# Side-chain swaps in a nanobody against an XRE family transcriptional regulator

The target was an XRE family transcriptional regulator from Methylobacterium.

Target sequence: MITLTRPVFTPQDLQEVLRVRIEEAGSARVAAAALSVSAAYMLDVRHGRRPASRRLLAALGLELAIVPVEPMEGARHVA

Starting nanobody, numbered sequentially: QVQLVESGGGLVQAGGSLRLSCAASGRILNIGEIGWFRQAPGKEREIVGAIFWVISKPYYADSVRGRVTISRDYAQNTVYLQMNSLKPEDTAVYYCAAKRVTAGGDGDDFEDQEYWGQGTQVTVSS

All structures and effects on binding were computed, and none was measured by experiment.

## 1. I55F/A103T

There was reason to expect that I55F/A103T would weaken binding. In CDR2, I55 had rested against target F9, D13, E16 and V17, while A103 in CDR3 only grazed the target. The variant could not be placed reliably, so crowding by the phenylalanine ring remained only a possibility.

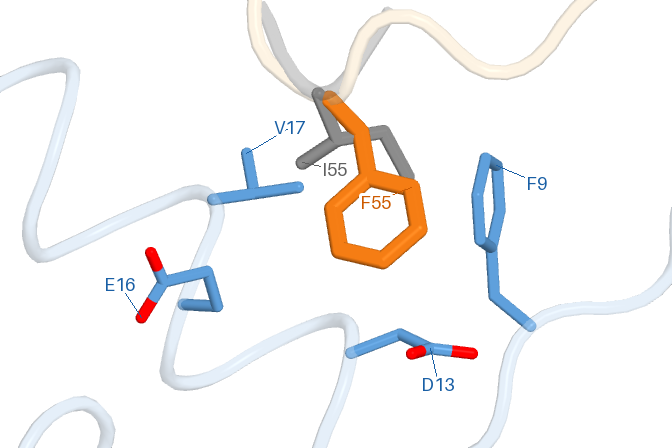
I55F beside target F9, D13, E16 and V17, with the old side chain gray, the new one orange and target residues blue. The close-ups each come from a single predicted structure, whose polar contacts are dashed; some don't hold up in repeat predictions, and the text doesn't count them.

## 2. E33L/F52Y/V54A

The predicted effect of E33L/F52Y/V54A was detrimental. E33 in CDR1 had formed a salt bridge with target R6, which leucine cannot do. In CDR2, F52 had contacted target P7 and F9, and V54 target V17, V20 and R21. No dependable binding arrangement emerged to separate the swaps' effects.

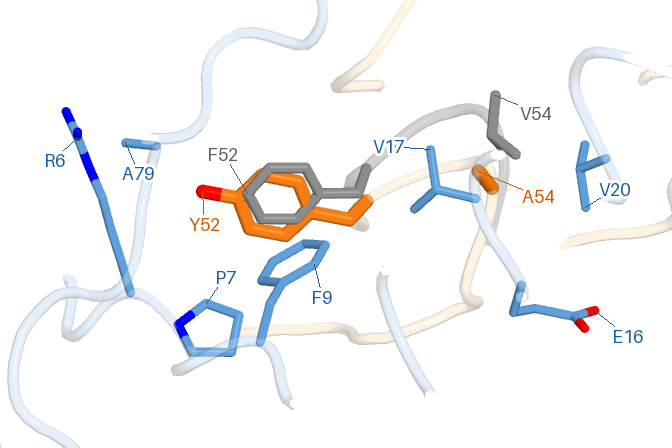
F52Y and V54A near target P7, F9, V17 and V20.

## 3. I31W/V54I

Carrying I31W/V54I, the binder was about unchanged in modelled binding. I31 had brushed target R21, but tryptophan found no lasting partner. I54 kept the contacts with target V17 and V20 but not R21. The binder shifted, and its Y74 hydrogen-bonded to target E24 in place of a salt bridge from its R72.

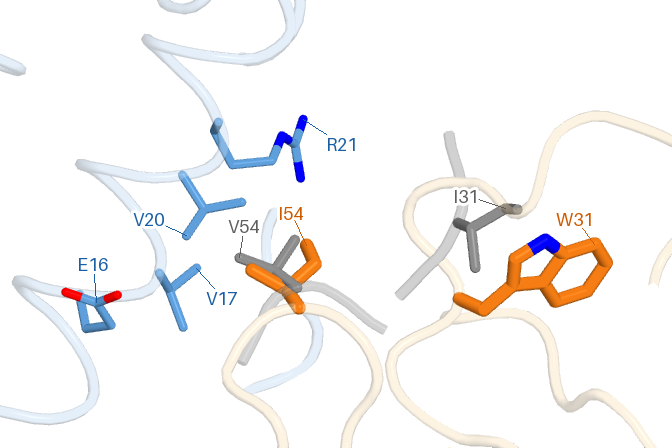
V54I and I31W near target V17, V20 and R21.

## 4. G32Y/D108H

G32Y/D108H left predicted potency about the same. Neither original residue had engaged the target steadily, and only H108 now did, at target L4. Gains elsewhere may have been offset by losses, including the salt bridge from binder R72 to target E24.

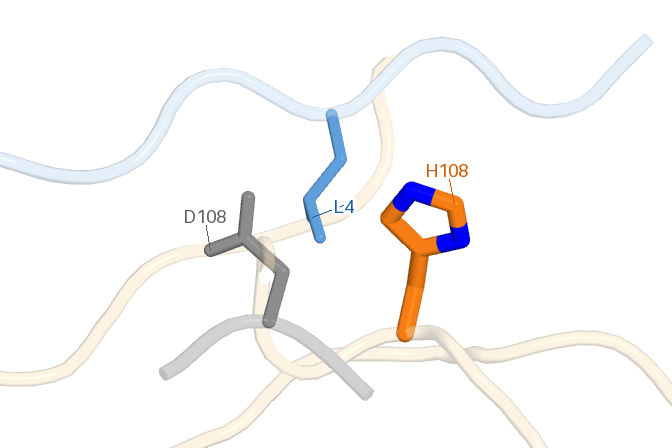
D108H beside target L4, with the old binder superimposed on the new pose.

## 5. V54I/Y59N

Variant V54I/Y59N gave a predicted loss of affinity. Y59 in CDR2 had lain along target L4 to P7 and hydrogen-bonded to R6. The new complex was too uncertain to read. Because V54I had been tolerated in variant 3, the short asparagine was the likelier cause.

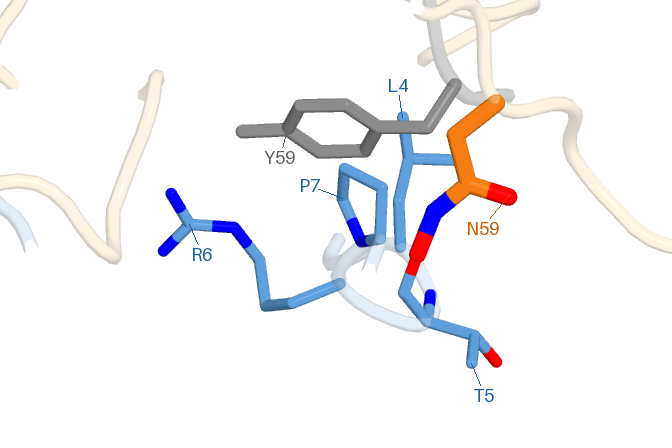
Y59N beside target L4, T5, R6 and P7.

## 6. G32V/V54A

There was reason to expect much stronger binding with G32V/V54A, which became the best design so far. V32 reached target G61, where glycine had made no stable contact. A54 still met target V17 and V20 but left R21, and binder N30 gained hydrogen bonds to target R21 and the A34 backbone. A smaller residue against the helix may have let CDR1 settle, although neither swap was tested alone.

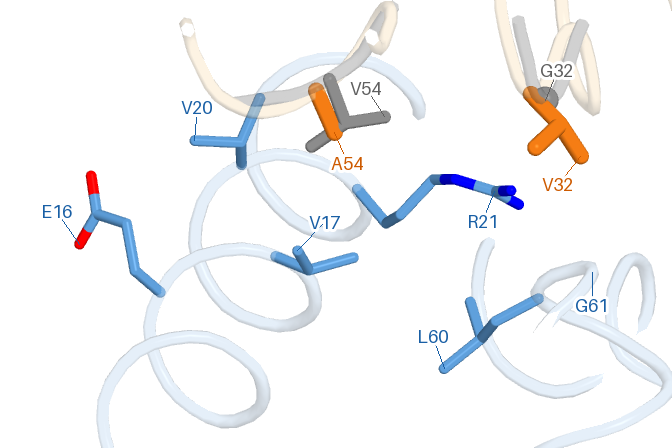
V54A and G32V near target V17, V20, R21 and G61.

## 7. N30R/I31V/W53Y

The computed effect of N30R/I31V/W53Y was strongly detrimental. R30 kept the hydrogen bond to the target A34 backbone but lost that to R21, perhaps because two arginines repel. Y53 lost tryptophan's faint contact with target E24. New backbone hydrogen bonds from binder L29 and V31 to target R21 evidently did not compensate.

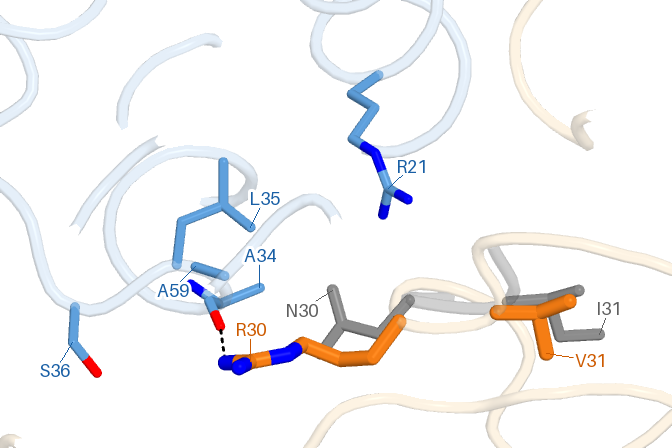
N30R and I31V near target R21 and A34.

## 8. G107Q/F110R

Carrying G107Q/F110R, the binder was impaired in predicted binding. In CDR3, the G107 backbone had hydrogen-bonded to target R55, and F110 had covered target R55, A58 and A59. Both new residues touched only A58. Arginine plausibly suited this patch of alanines and positive charge less than phenylalanine did.

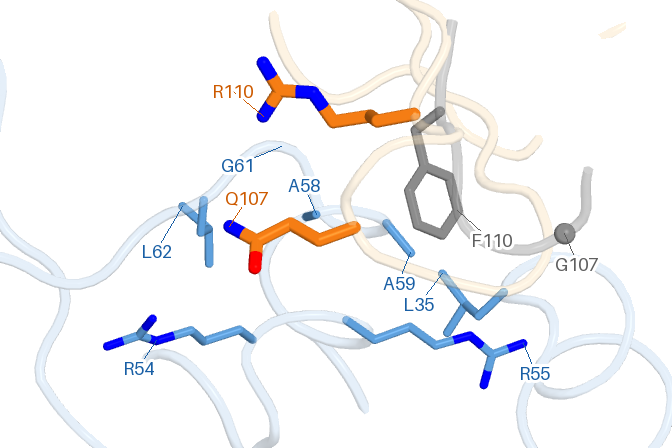
F110R and G107Q near target R55, A58 and A59.

## 9. I55P/D108P/F110M

I55P/D108P/F110M rendered the binder far less potent in the prediction. P55 lost target E16, and neighbouring binder A54 lost target V17. M110 preserved phenylalanine's contacts. P108, like aspartate, made none, but the hydrogen bond from binder G107 to target R55 disappeared. Either proline may have distorted its loop.

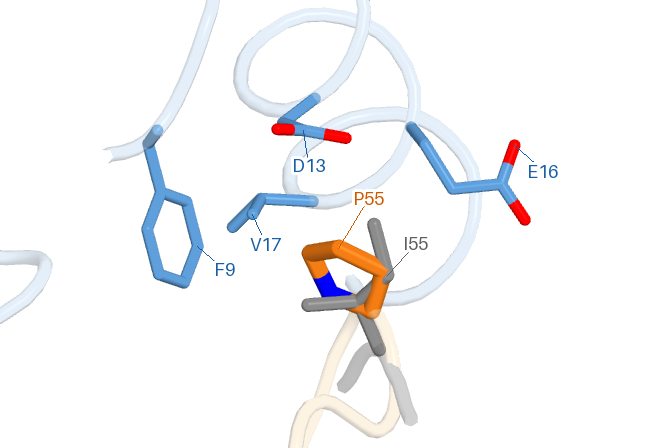
I55P beside target F9, D13, E16 and V17.

## 10. F52M/I55V/A103N

Variant F52M/I55V/A103N gave a large predicted loss of affinity. M52 kept target F9 but lost P7, and the shorter V55 no longer reached target D13. N103 turned a marginal contact with target S36 into a hydrogen bond, which apparently could not offset the thinner packing around target F9.

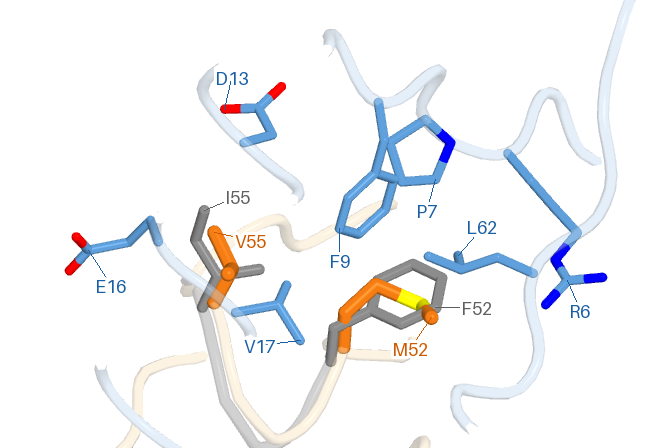
I55V and F52M near target P7, F9, D13 and V17.

## 11. I31G/Y59F

There was reason to expect that I31G/Y59F would greatly weaken binding. Phenylalanine lacks the hydroxyl with which Y59 could hydrogen-bond to target R6. I31 had only skimmed target R21, but glycine may have loosened CDR1. No trustworthy complex was obtained to check either idea.

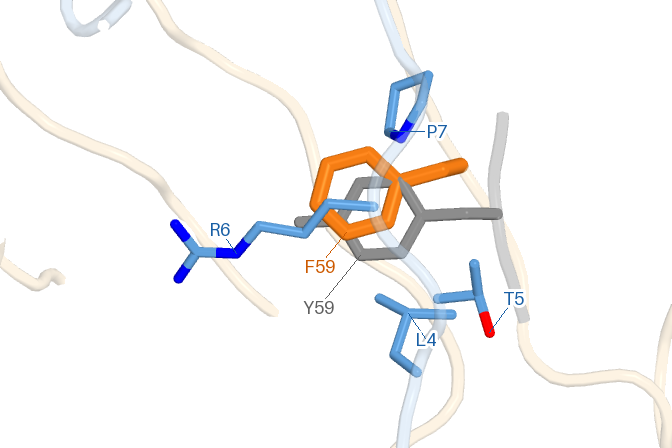
Y59F beside target L4, T5, R6 and P7.

## 12. N30Q/Y59R/F110L

The modelled effect of N30Q/Y59R/F110L was roughly neutral, and the swaps were not kept. R59 still lay against target L4 and P7, and hydrogen-bonded to the T5 backbone instead of R6. A long side chain with a polar tip could apparently stand in for tyrosine. Q30 kept the bond to target A34 but not R21, and L110 retained phenylalanine's contacts.

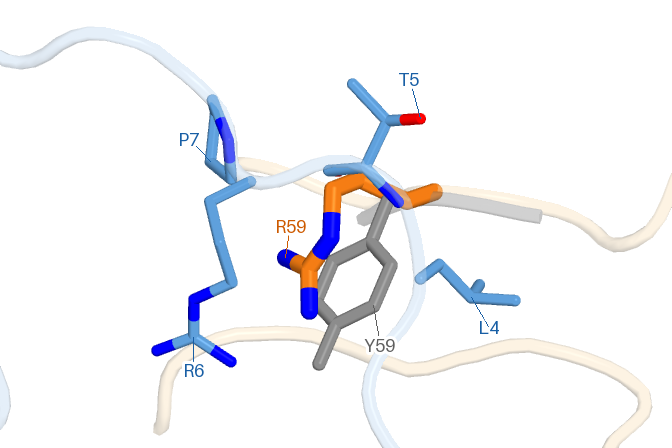
Y59R beside target L4, T5, R6 and P7.

## 13. V101R/G107Y

Carrying V101R/G107Y, the binder was predicted to bind less well. R101 kept valine's contact with target A59 and added L35 and a hydrogen bond to the A34 backbone. Y107 exchanged the bond to target R55 for contact with G61. Binder N30 lost both hydrogen bonds and V32 lost target G61, suggesting that the bulkier CDR3 displaced CDR1.

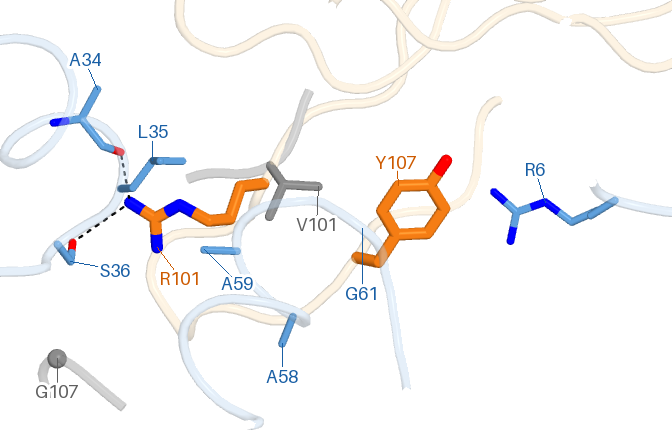
V101R and G107Y near target A34, L35, A59 and G61.

## 14. E33R/Y59W/G107S

E33R/Y59W/G107S lowered the binder's computed potency. The charge reversal at position 33 removed the salt bridge with target R6. W59 covered the same target residues as tyrosine without its hydrogen bond, and S107 lost target R55. The binder also shifted, so no single loss could be blamed.

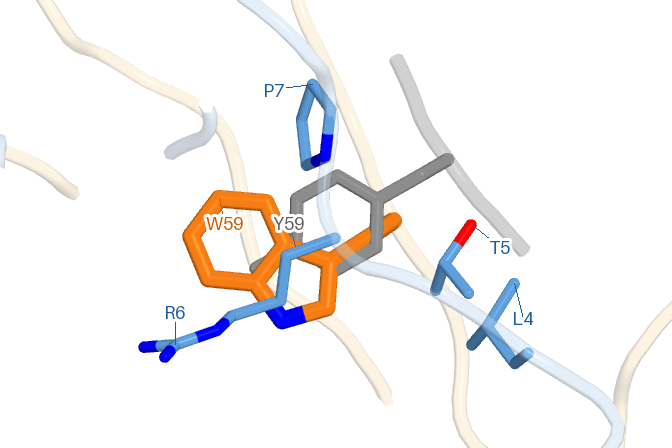
Y59W beside target L4, T5, R6 and P7.

## 15. F52S/A54M/K57R

Variant F52S/A54M/K57R gave a large predicted drop in affinity. Serine removed the ring that met target P7 and F9, and methionine added bulk where alanine faced target V17 and V20. K57 had touched target P7 and F9 and paired with D13, and arginine preserved its charge. Without a credible model of the complex, the cause stayed open.

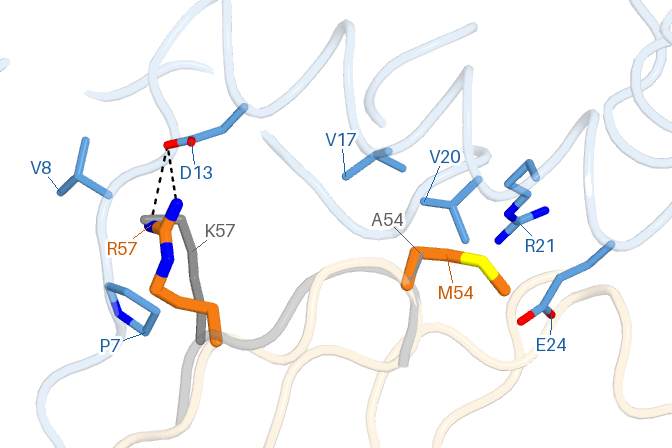
K57R and A54M near target P7, D13, V17 and V20.

## 16. N30D/F52Y/V101P

There was reason to expect that N30D/F52Y/V101P would strengthen binding, and it became the best design so far. Y52 kept target F9, traded P7 for V17 and L62, and hydrogen-bonded to the L60 backbone. D30 lost both of asparagine's bonds, while P101 still touched target A59. Binder L29 and K57 gained hydrogen bonds to target R21 and V8, although CDR3 lost target R55. The tyrosine hydroxyl was a plausible contributor, but F52Y had also appeared among different swaps in the less favorable variant 2.

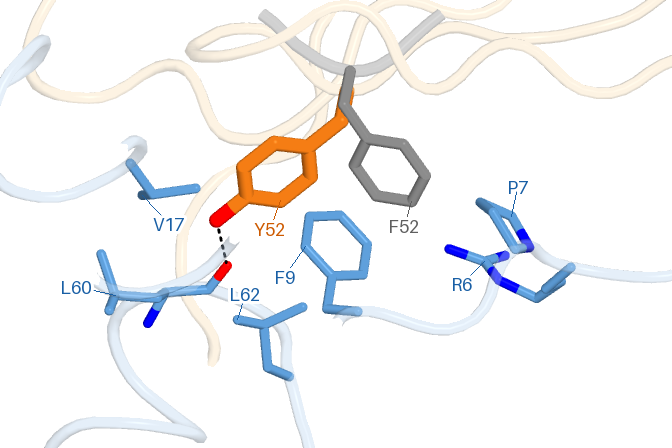
F52Y near target F9, V17, L60 and L62.

## 17. A54K/T102F

The predicted effect of A54K/T102F was markedly detrimental. K54 formed a salt bridge with target E24, but left V17 and came close to the like-charged R21. Binder L29 lost target R21, A25 and A34, so the long cation may have pushed CDR1 away. F102 lost threonine's slight contact with target A58.

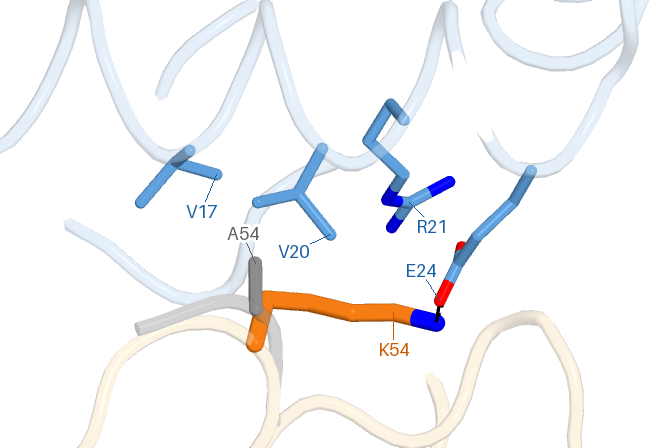
A54K beside target V17, V20, R21 and E24.

## 18. L29V/D106R

Carrying L29V/D106R, the binder was improved in predicted binding, and both swaps were kept. V29 retained leucine's backbone hydrogen bond to target R21 and its contacts with A25 and A34. Position 106 had no persistent contact before or after. Binder W53 gained a hydrogen bond to target E24, P101 moved from target A59 to L35, and Y52 lost target L62. These changes did not clearly explain the gain.

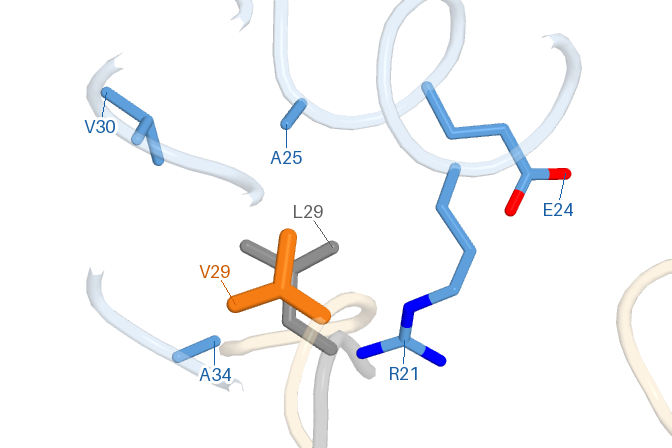
L29V near target R21, A25 and A34.

## Final design and what the predictions favor

The best design overall was variant 18, carrying L29V/N30D/G32V/F52Y/V54A/V101P/D106R. Its interface was modelled with confidence, and its predicted binding was far better than at the start.

Final sequence: QVQLVESGGGLVQAGGSLRLSCAASGRIVDIVEIGWFRQAPGKEREIVGAIYWAISKPYYADSVRGRVTISRDYAQNTVYLQMNSLKPEDTAVYYCAAKRPTAGGRGDDFEDQEYWGQGTQVTVSS

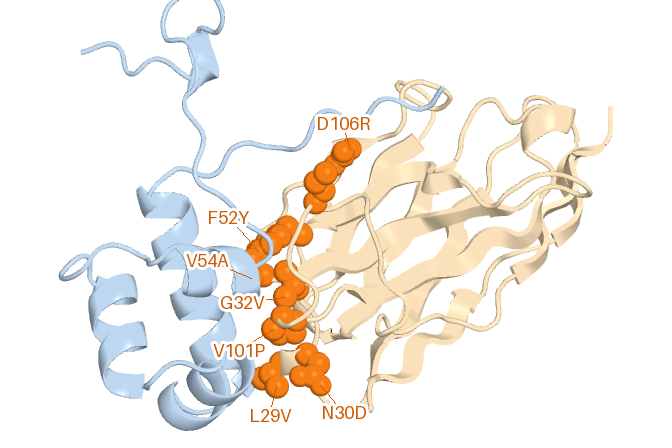
The final complex, with the target pale blue, the binder pale orange and side chains that differ from the start as orange spheres.

The predictions favored an interface centred on CDR2, although swaps always came in groups and individual preferences were inferred. Binder position 52 suited an aromatic ring against target F9, with tyrosine also bonding to the L60 backbone. Position 54 suited a small nonpolar residue against target V17 and V20. Isoleucine was favored at 55, K57 paired with target D13, and position 59 suited tyrosine, or possibly arginine, along target L4 to P7.

Around this core, binder V29 met target A25 and A34, V32 met L60, and P101 met L35. Binder W53 and R72 supplied polar partners for target E24, while framework E46, I47 and D62 held the target's N-terminus.

The predictions argued against methionine or lysine at binder position 54, nonaromatic residues at 52, and replacing I55, E33 or G107. They also disfavored added positive charge beside target R21 or R55, and new polar contacts that came at the cost of existing packing.